# Designing a minibinder for a dienelactone hydrolase domain

How do you grip a surface that mixes exposed backbone, oily side chains and scattered charges? Backbone needs well-aligned hydrogen bonds, oily patches need a close fit, and polar groups need partners to replace the water they lose. That is the problem posed by this site on a bacterial dienelactone hydrolase domain-containing protein. All structures and binding effects here are model predictions, and experiments might show otherwise.

The target sequence: MTSGCIQFSGEGDTRMAVVGYCFGGLCALDLARAAPPNLKAAVSFHGGLTAPERSNRPQITAKILLLHGWEDPIVPPAEVLAITKELTVAGADWQLHAYGHARHAFTFESANFPERGIVYDSRADERSWAAMRNHLKATLDQ

The starting 85-residue minibinder: MYNIKRPKPTIDGLNGLIILLLDDDDDDDPKIIYIPPKPPKKREVELTRNPDGSVTVRLTLSDYPYLYIVIDANGKVTVSVRPID

Folding the sequences together gives this model.
Amino acid sequence: MTSGCIQFSGEGDTRMAVVGYCFGGLCALDLARAAPPNLKAAVSFHGGLTAPERSNRPQITAKILLLHGWEDPIVPPAEVLAITKELTVAGADWQLHAYGHARHAFTFESANFPERGIVYDSRADERSWAAMRNHLKATLDQ
Amino acid sequence: MYNIKRPKPTIDGLNGLIILLLDDDDDDDPKIIYIPPKPPKKREVELTRNPDGSVTVRLTLSDYPYLYIVIDANGKVTVSVRPID
Repeated sequence: MTSGCIQFSGEGDTRMAVVGYCFGGLCALDLARAAPPNLKAAVSFHGGLTAPERSNRPQITAKILLLHGWEDPIVPPAEVLAITKELTVAGADWQLHAYGHARHAFTFESANFPERGIVYDSRADERSWAAMRNHLKATLDQ
Repeated sequence: MYNIKRPKPTIDGLNGLIILLLDDDDDDDPKIIYIPPKPPKKREVELTRNPDGSVTVRLTLSDYPYLYIVIDANGKVTVSVRPID
């Protein structure tokens, strides 16, 4: 059993945003699915899309940006379609950016495992980074 | 605008969750928290409304630790995680 915590807090009326990569991207999406107050934006880079175990499906209030490698072998096209339906039913403001030819971990410069579908793509990396920064600016700036 | 950095690679590849906390009247830069989450065997997310008016979000990261995000009635956000081993 491990003990100890990492703990951070703001002062009040704190706005929150989450950005995740790979499994962290799925975590960011799951946080948005939970719909905590003050979560304004959720961004996922080449993350999984499947739903977690959960007791309810509240309306999603965070503005969601999914940055998807179209050839990512971890995410079949049926799951891409499923997430668009889920987020629409949940009332979310969502965008999905699909990068043609990009695979899993397309943002990770040392990724070079084409047999596993884990390959850096410099154009998708640049475009997705710019999209994330623009999304955060649009959702967090006043 | 935001000094977000990519998470450091791990033995299993690039994996990271980044949480930004922004206060309305703060002159300081936003607080940025980097968490290297690990996949649990069973993924769960739960939001609980507590009697004191706060809200707790719990996210499973692996078999043992959780990520907790608590938003109190004044909108103060506390993020905590239990380290693995």

Each round mutates the best design so far, and its mutations carry forward only if the variant improves on that design. Because they arrive together, explanations are inferences. Residues belong to the binder unless assigned to the target.

## Round 1

L20, in the first strand, pairs its backbone with target A17. L67 only grazes target L31, and I84 has no lasting contact. Do L20->M, L67->I and I84->R affect binding?

They seem to: predicted binding weakens sharply. M20 keeps the pairing and reaches target L136, while I67 and R84 stay clear of the target. L59 loses target C27, hinting at disturbed packing, but the contacts hardly explain so large a drop.

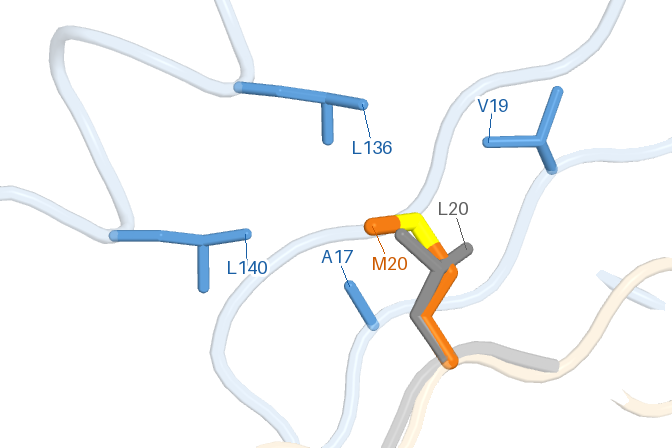
L20->M near target A17, V19, L136 and L140, with the old side chain gray, the new one orange and target residues blue. The close-ups each come from a single predicted structure, whose polar contacts are dashed; the discussion ignores those that don't recur across predictions.

## Round 2

Y2 rests on target L136 and L140 and hydrogen-bonds to target D141. V55 brushes target P37, L59 covers target C27 and L31, and N74 pairs with target D13's backbone. With Y2->F, V55->M, L59->Y and N74->K, does the binder hold on less or more avidly?

Less avidly, the model predicts. F2 keeps the leucine contacts but lacks a hydroxyl for target D141. That loss may outweigh Y59's new hydrogen bond to target D30.

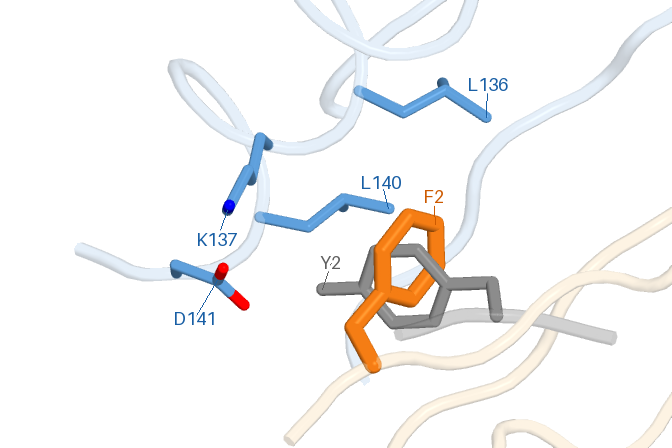
Y2->F near target L136, L140 and D141, with the old binder laid onto the new pose.

## Round 3

L22 lies against target R15 and L140, while P39 and L47 touch target F23 and P36, respectively. Do L22->Q, P39->F and L47->F make a weaker binder?

Yes, a much weaker one in the prediction. Q22 keeps its backbone pairing but leaves target L140, and F47 merely skims the loop around target P36. F39 still meets target F23. Poorer hydrophobic fit at 22 and 47 is a plausible cause.

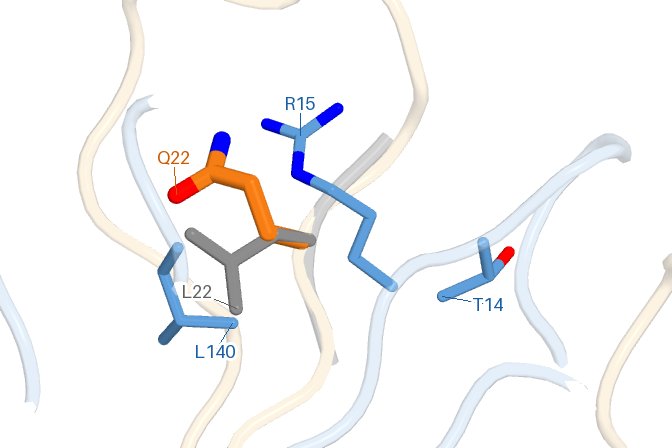
L22->Q beside target T14, R15 and L140.

## Round 4

Four loop residues come next: M1 touches target K137, I4 target W129, L14 target F108, and P37 target F23 and C27. Do M1->Q, I4->L, L14->F and P37->T alter binding?

Apparently so: predicted binding improves, and all four join the best design so far. Q1 lets go, but L4 adds target M132 and F14 shifts to target Y21. T37 keeps proline's contacts and hydrogen-bonds to target G24's backbone. A small polar side chain may suit this spot, though no single mutation can claim the gain.

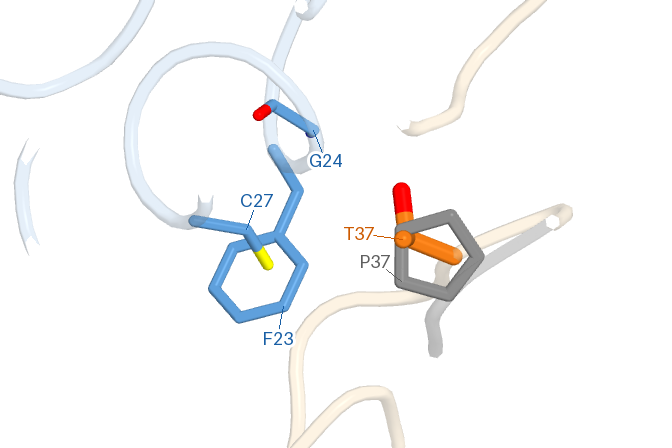
P37->T against target F23, G24 and C27.

## Round 5

L22 touches target R15 and L140, D24 grazes target G12 and D13, I33 now sits free, and K42 forms a salt bridge with target E53. Is the variant with L22->F, D24->E, I33->Q and K42->E less or more avid?

About equally avid, by prediction, so it is not kept. F22 preserves leucine's contacts, and Q33 reaches target I6 and F8. That added packing may offset the lost salt bridge and E24's approach to the like-charged target D13.

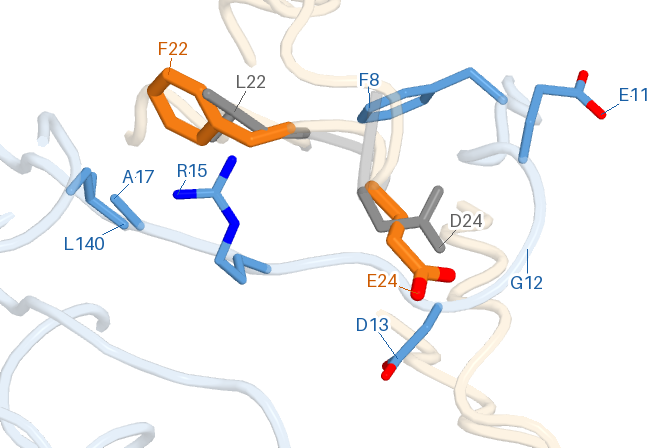
L22->F and D24->E near target D13, R15 and L140.

## Round 6

R6 lies on target W129 and forms a salt bridge with target D125. I11 makes no lasting contact, and V81 skims target G4. Do R6->K, I11->K and V81->I weaken the binder?

No, predicted binding is about unchanged, and the design stays as it was. K6 does both of arginine's jobs, suggesting that a long, positive side chain is what matters. K11 stays free, and I81 pairs with the target's backbone without evident benefit.

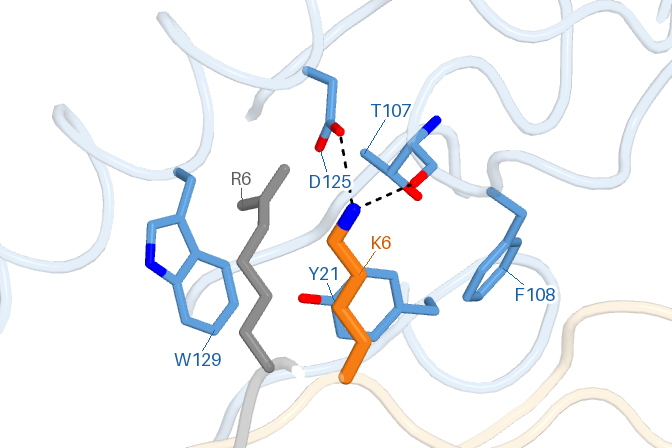
R6->K near target D125 and W129, with the old binder laid onto the new pose.

## Round 7

In the first strand, L17 nestles against target C27, A28 and L31, and I18 against target V19. L61 and L67 hardly reach the target. Do L17->F, I18->R, L61->M and L67->I influence binding?

It seems so: modelled binding falls steeply. F17 trades target L31 for target V18, and R18 keeps its backbone bonding but loses the side-chain contact with target V19. A bulky ring and a charge probably fit this oily stretch poorly. L67->I also appeared in round 1's large drop, so it too is suspect.

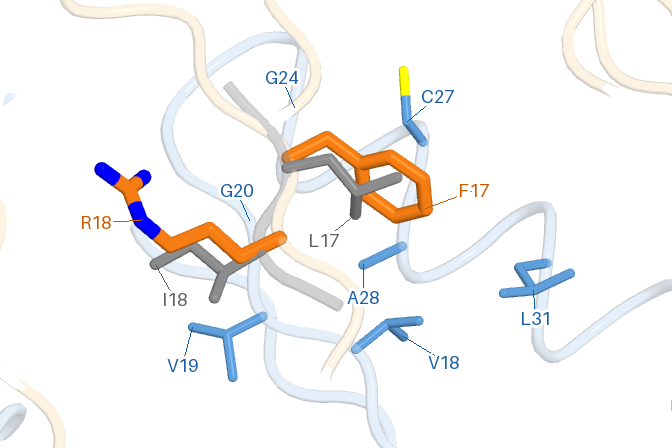
L17->F and I18->R among target V18, V19, C27, A28 and L31.

## Round 8

Q1 is free, G13 brushes target F108, and I71 and N74 graze the target loops around P37 and D13. Will Q1->I, G13->A, I71->R and N74->Q bind less or more avidly?

Less avidly, according to the model. Yet I1 touches target K137, and R71 gains a salt bridge with target D13 and a hydrogen bond to target N38. The contacts leave the decline unexplained.

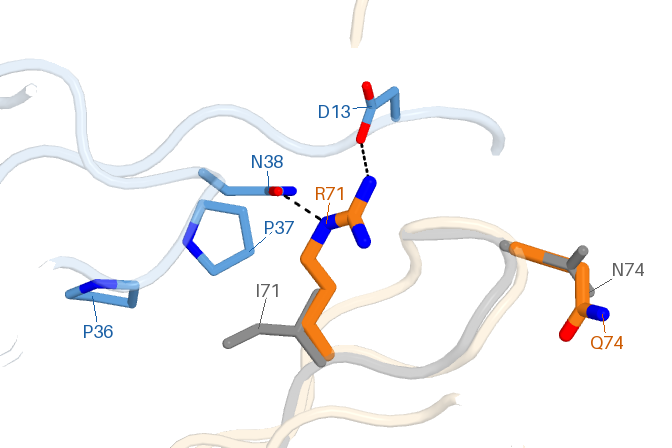
I71->R and N74->Q near target D13, P37 and N38.

## Round 9

K31 touches target F8, and L47 sits on target A34 and P36. N74 and P83 have little or no contact. Do K31->Y, L47->W, N74->R and P83->S give a weaker binder?

Yes, weaker as computed. Y31 and S83 add hydrogen bonds to the target's backbone, but W47 leaves target P36 for target R33, R54 and N56. As in round 3, an aromatic ring may be too large for leucine's place.

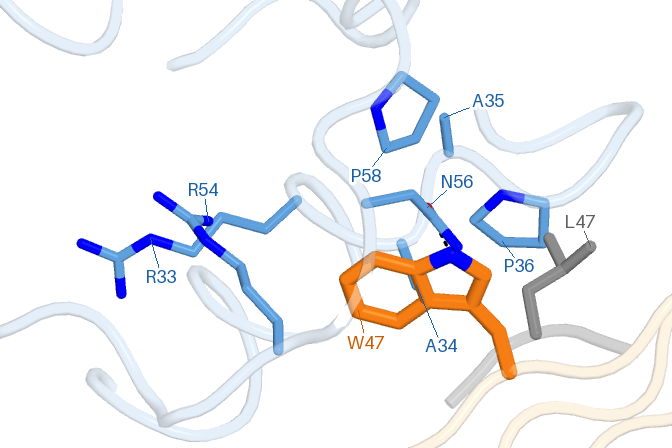
L47->W near target R33, A34, P36, R54 and N56.

## Round 10

Loop residue R43 lies along target F23, L26 and P52, forms a salt bridge with target D30 and hydrogen-bonds to target T50. I71 and V79 make only glancing contacts. Do R43->M, I71->L and V79->W change binding?

They appear to: predicted binding is far weaker. M43 retains target F23 and P52 but loses target L26 and all of arginine's polar bonds. Extra contacts from L71 and W79 seem unable to compensate.

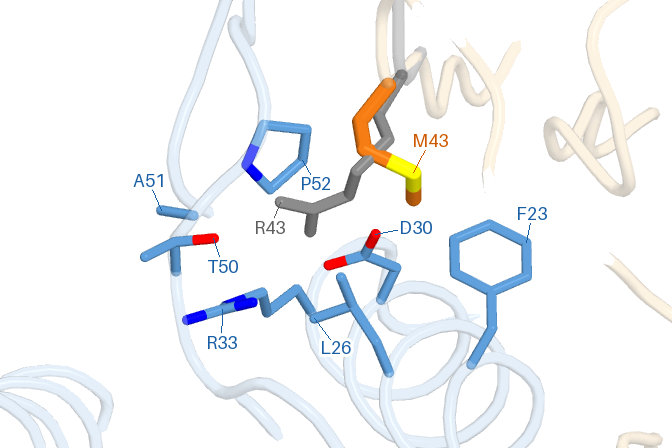
R43->M among target F23, L26, D30, T50 and P52.

## Round 11

G13 skims target F108, K42 pairs its charge with target E53, and I69 rests on target M16 and L31. Do G13->I, K42->R and I69->F leave the binder less or more avid?

Less avid, in the model. I13 gains target F108, but R42 misses the salt bridge. F69 keeps isoleucine's partners while L59 loses target L31, so the ring may crowd its neighbors. Round 5 tolerated losing that salt bridge, which makes it a doubtful sole cause.

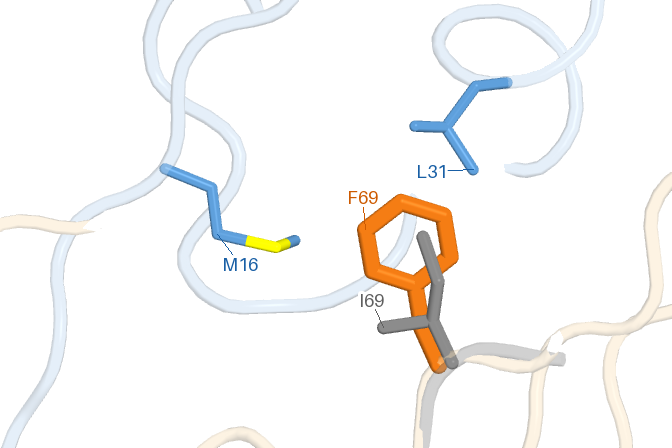
I69->F against target M16 and L31.

## Round 12

D24 grazes target G12 and D13, L47 covers target A34 and P36, and V81 brushes target G4. Is the binder weaker with D24->Y, L47->I and V81->A?

Yes, it is predicted to be weaker. Y24 spreads across target D13, T14 and R15 and hydrogen-bonds to target K40, while A81 remains marginal. I47 loses target A34, so even leucine's isomer may fit less well.

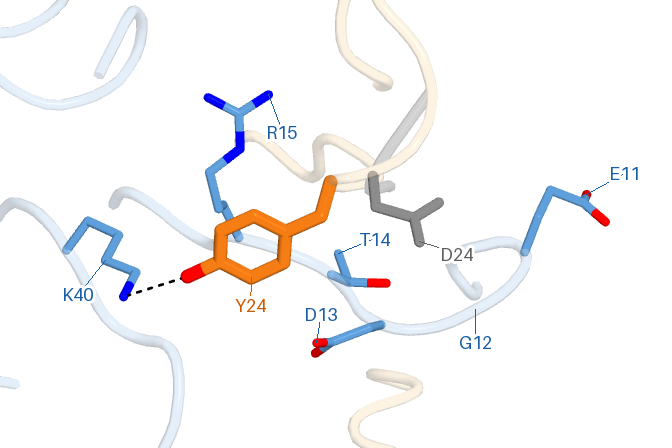
D24->Y beside target D13, T14, R15 and K40.

## Round 13

G16 pairs with target Y21's backbone, I19 touches target M16 and V18, D24 skims target D13, and R43 bonds to target D30 and T50. Do G16->K, I19->L, D24->Y and R43->V affect binding?

They seem to: computed binding weakens. K16 keeps the pairing and Y24 settles on target D13, but L19 loses target M16 and V43 retains only target F23. The missing arginine is again a likely contributor.

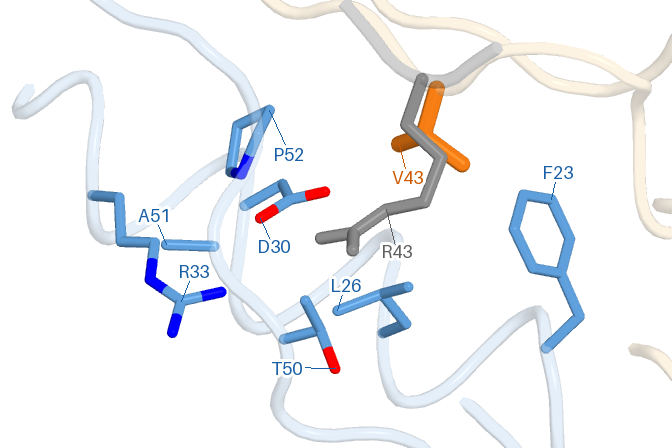
R43->V near target F23, D30, T50 and P52.

## Round 14

Y2 lies along the target helix from L136 to D141, and R43 holds target D30 and T50. I33 is free, and E44 grazes target E53. Do Y2->R, I33->K, R43->A and E44->D make binding less or more avid?

Far less avid, by prediction. The model cannot place this binder reliably, so its contacts cannot be read. Removing the well-connected Y2 and R43 together may cost it anchors on separate patches.

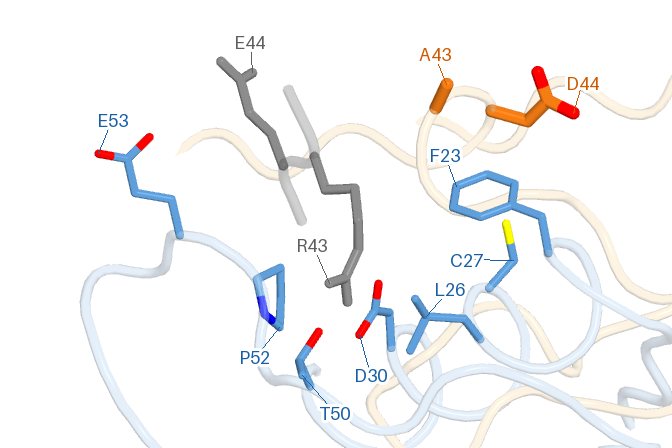
R43->A and E44->D near target D30, T50 and E53, with the variant laid onto the earlier design's pose.

## Round 15

Y2 hydrogen-bonds to target D141, L20 pairs with target A17, and L47 meets target A34 and P36. Do Y2->E, L20->P and L47->F weaken binding?

Yes, greatly, the model predicts, and again no trustworthy arrangement emerges. Chemistry offers possible reasons: proline lacks the backbone NH that position 20 would use in strand pairing, and glutamate at 2 could repel target D141.

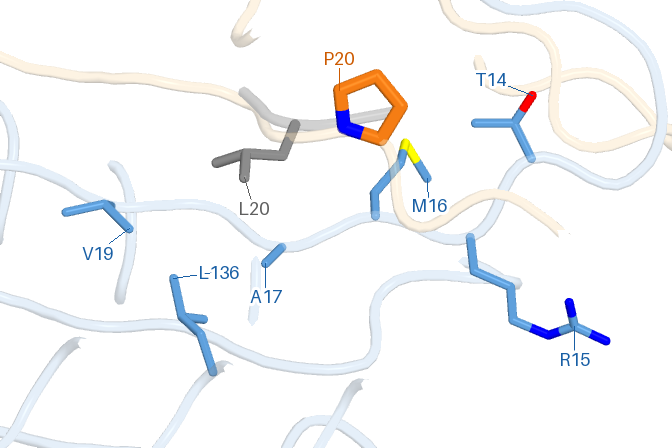
L20->P near target M16, A17 and V19.

## Round 16

G16 pairs with target Y21, L22 lies on target R15 and L140, and D24 brushes target G12 and D13. Do G16->P, L22->K and D24->P alter binding?

They appear to: predicted binding strengthens, and all three enter the best design so far. P16 keeps its backbone bond, presumably through its carbonyl, and leans on target Y21. K22 still touches target L140 while forming a salt bridge with target D141. P24 settles against target G12 and D13, removing a negative charge near an acid. The prolines may also stiffen the strand's ends.

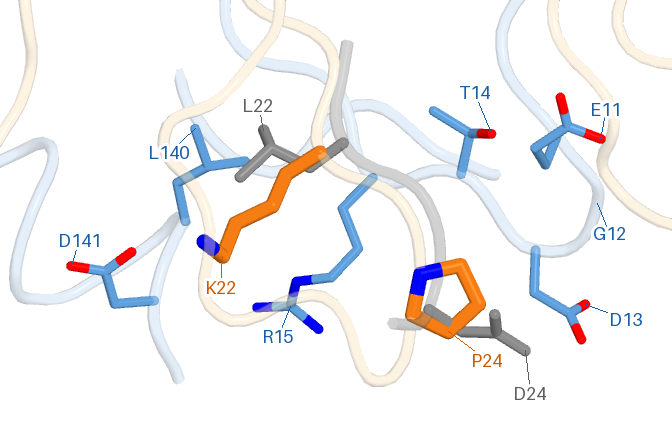
L22->K and D24->P near target G12, D13, L140 and D141.

## Round 17

R6 now forms salt bridges with target D125 and E126, and N15 hydrogen-bonds to target F23's backbone. V57 touches target P36, and S80 target Q7. Do R6->E, N15->L, V57->N and S80->N bind less or more avidly?

Much less avidly, as modelled. E6 disengages, probably repelled by the acids. L15 finds target C22 and F108 but gives up the hydrogen bond. N57 and N80 keep their partners, so suspicion falls mainly on the first two mutations.

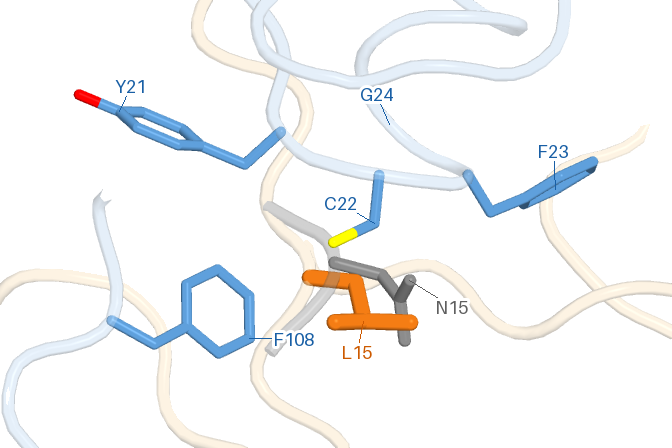
N15->L among target C22, F23 and F108.

## Round 18

R6 engages target D125, E126 and W129. P16 and I18 pair with target Y21 and V19, respectively, and V81 with target I6. Do R6->Y, P16->Y, I18->Y and V81->A make a weaker binder?

Yes, weaker in the prediction. Y18 keeps isoleucine's contacts, but Y6 trades salt bridges for a contact with target Y21, and Y16 and A81 lose their backbone pairing. The added rings apparently cannot replace those polar bonds.

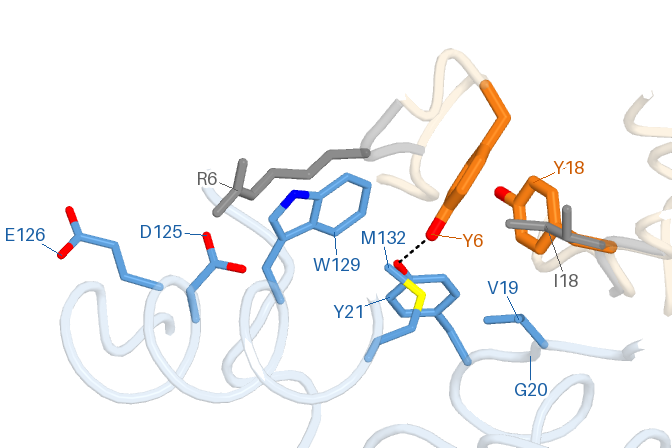
I18->Y and R6->Y near target V19, Y21, D125 and W129.

## Round 19

P9 touches target F108, L21 rests on target T14 and M16, and K31 hydrogen-bonds to target S9's backbone. Do P9->W, L21->Q and K31->L affect binding?

They seem to: predicted binding drops sharply. W9 adds contacts with target Y21, C22 and H46, but Q21 all but releases its partners and L31 detaches. L17 and L20 also lose contacts, suggesting that packing loosens along the first strand.

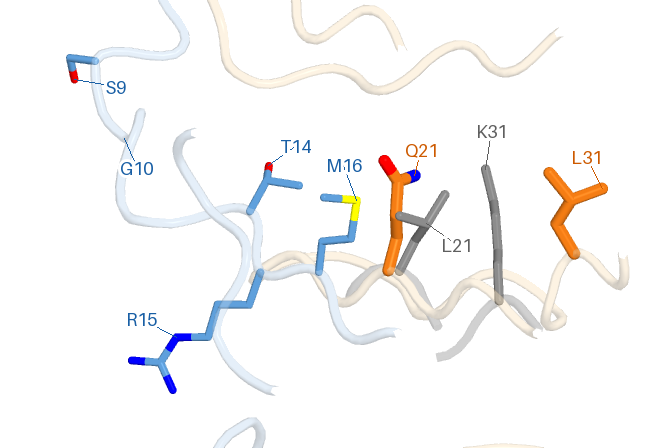
L21->Q and K31->L near target S9, T14 and M16.

## What this target wants from a binder

The best design overall comes from round 16. It carries M1->Q, I4->L, L14->F, G16->P, L22->K, D24->P and P37->T, and is predicted to bind better than the start, with a confidently modelled interface.

Its sequence: QYNLKRPKPTIDGFNPLIILLKDPDDDDDPKIIYIPTKPPKKREVELTRNPDGSVTVRLTLSDYPYLYIVIDANGKVTVSVRPID

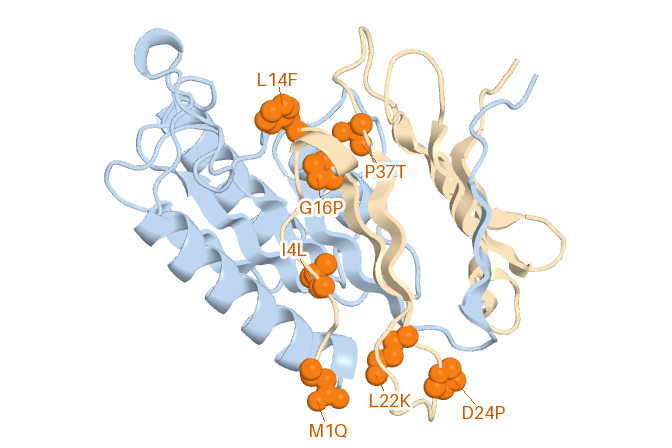
The final complex, with the target pale blue, the binder pale orange and side chains that differ from the start as orange spheres.

The predictions favor a binder whose residues 16 to 22 pair with the target strand from R15 to Y21, with aliphatic side chains at 17 through 21. Its last strand adds backbone bonds along target I6 to T14. Prolines at 16 and 24 accompany a predicted gain, as do lysine at 22 and threonine at 37, though none was tested alone.

Around this core, the predictions favor side chains that combine packing with a polar bond: tyrosine at 2 for target L140 and D141, arginine or lysine at 6 for target W129 and D125, asparagine at 15 for target F23, and arginine at 43 for target D30 and T50. Leucine at 47 appears to suit target A34 and P36.

They disfavor replacing R43, acids at 2 or 6, proline at 20, glutamine at 21, and bulky rings at 17, 47 or 69, although each judgment rests on grouped mutations. New contacts at the edges seldom seem to repay the loss of a well-fitted one.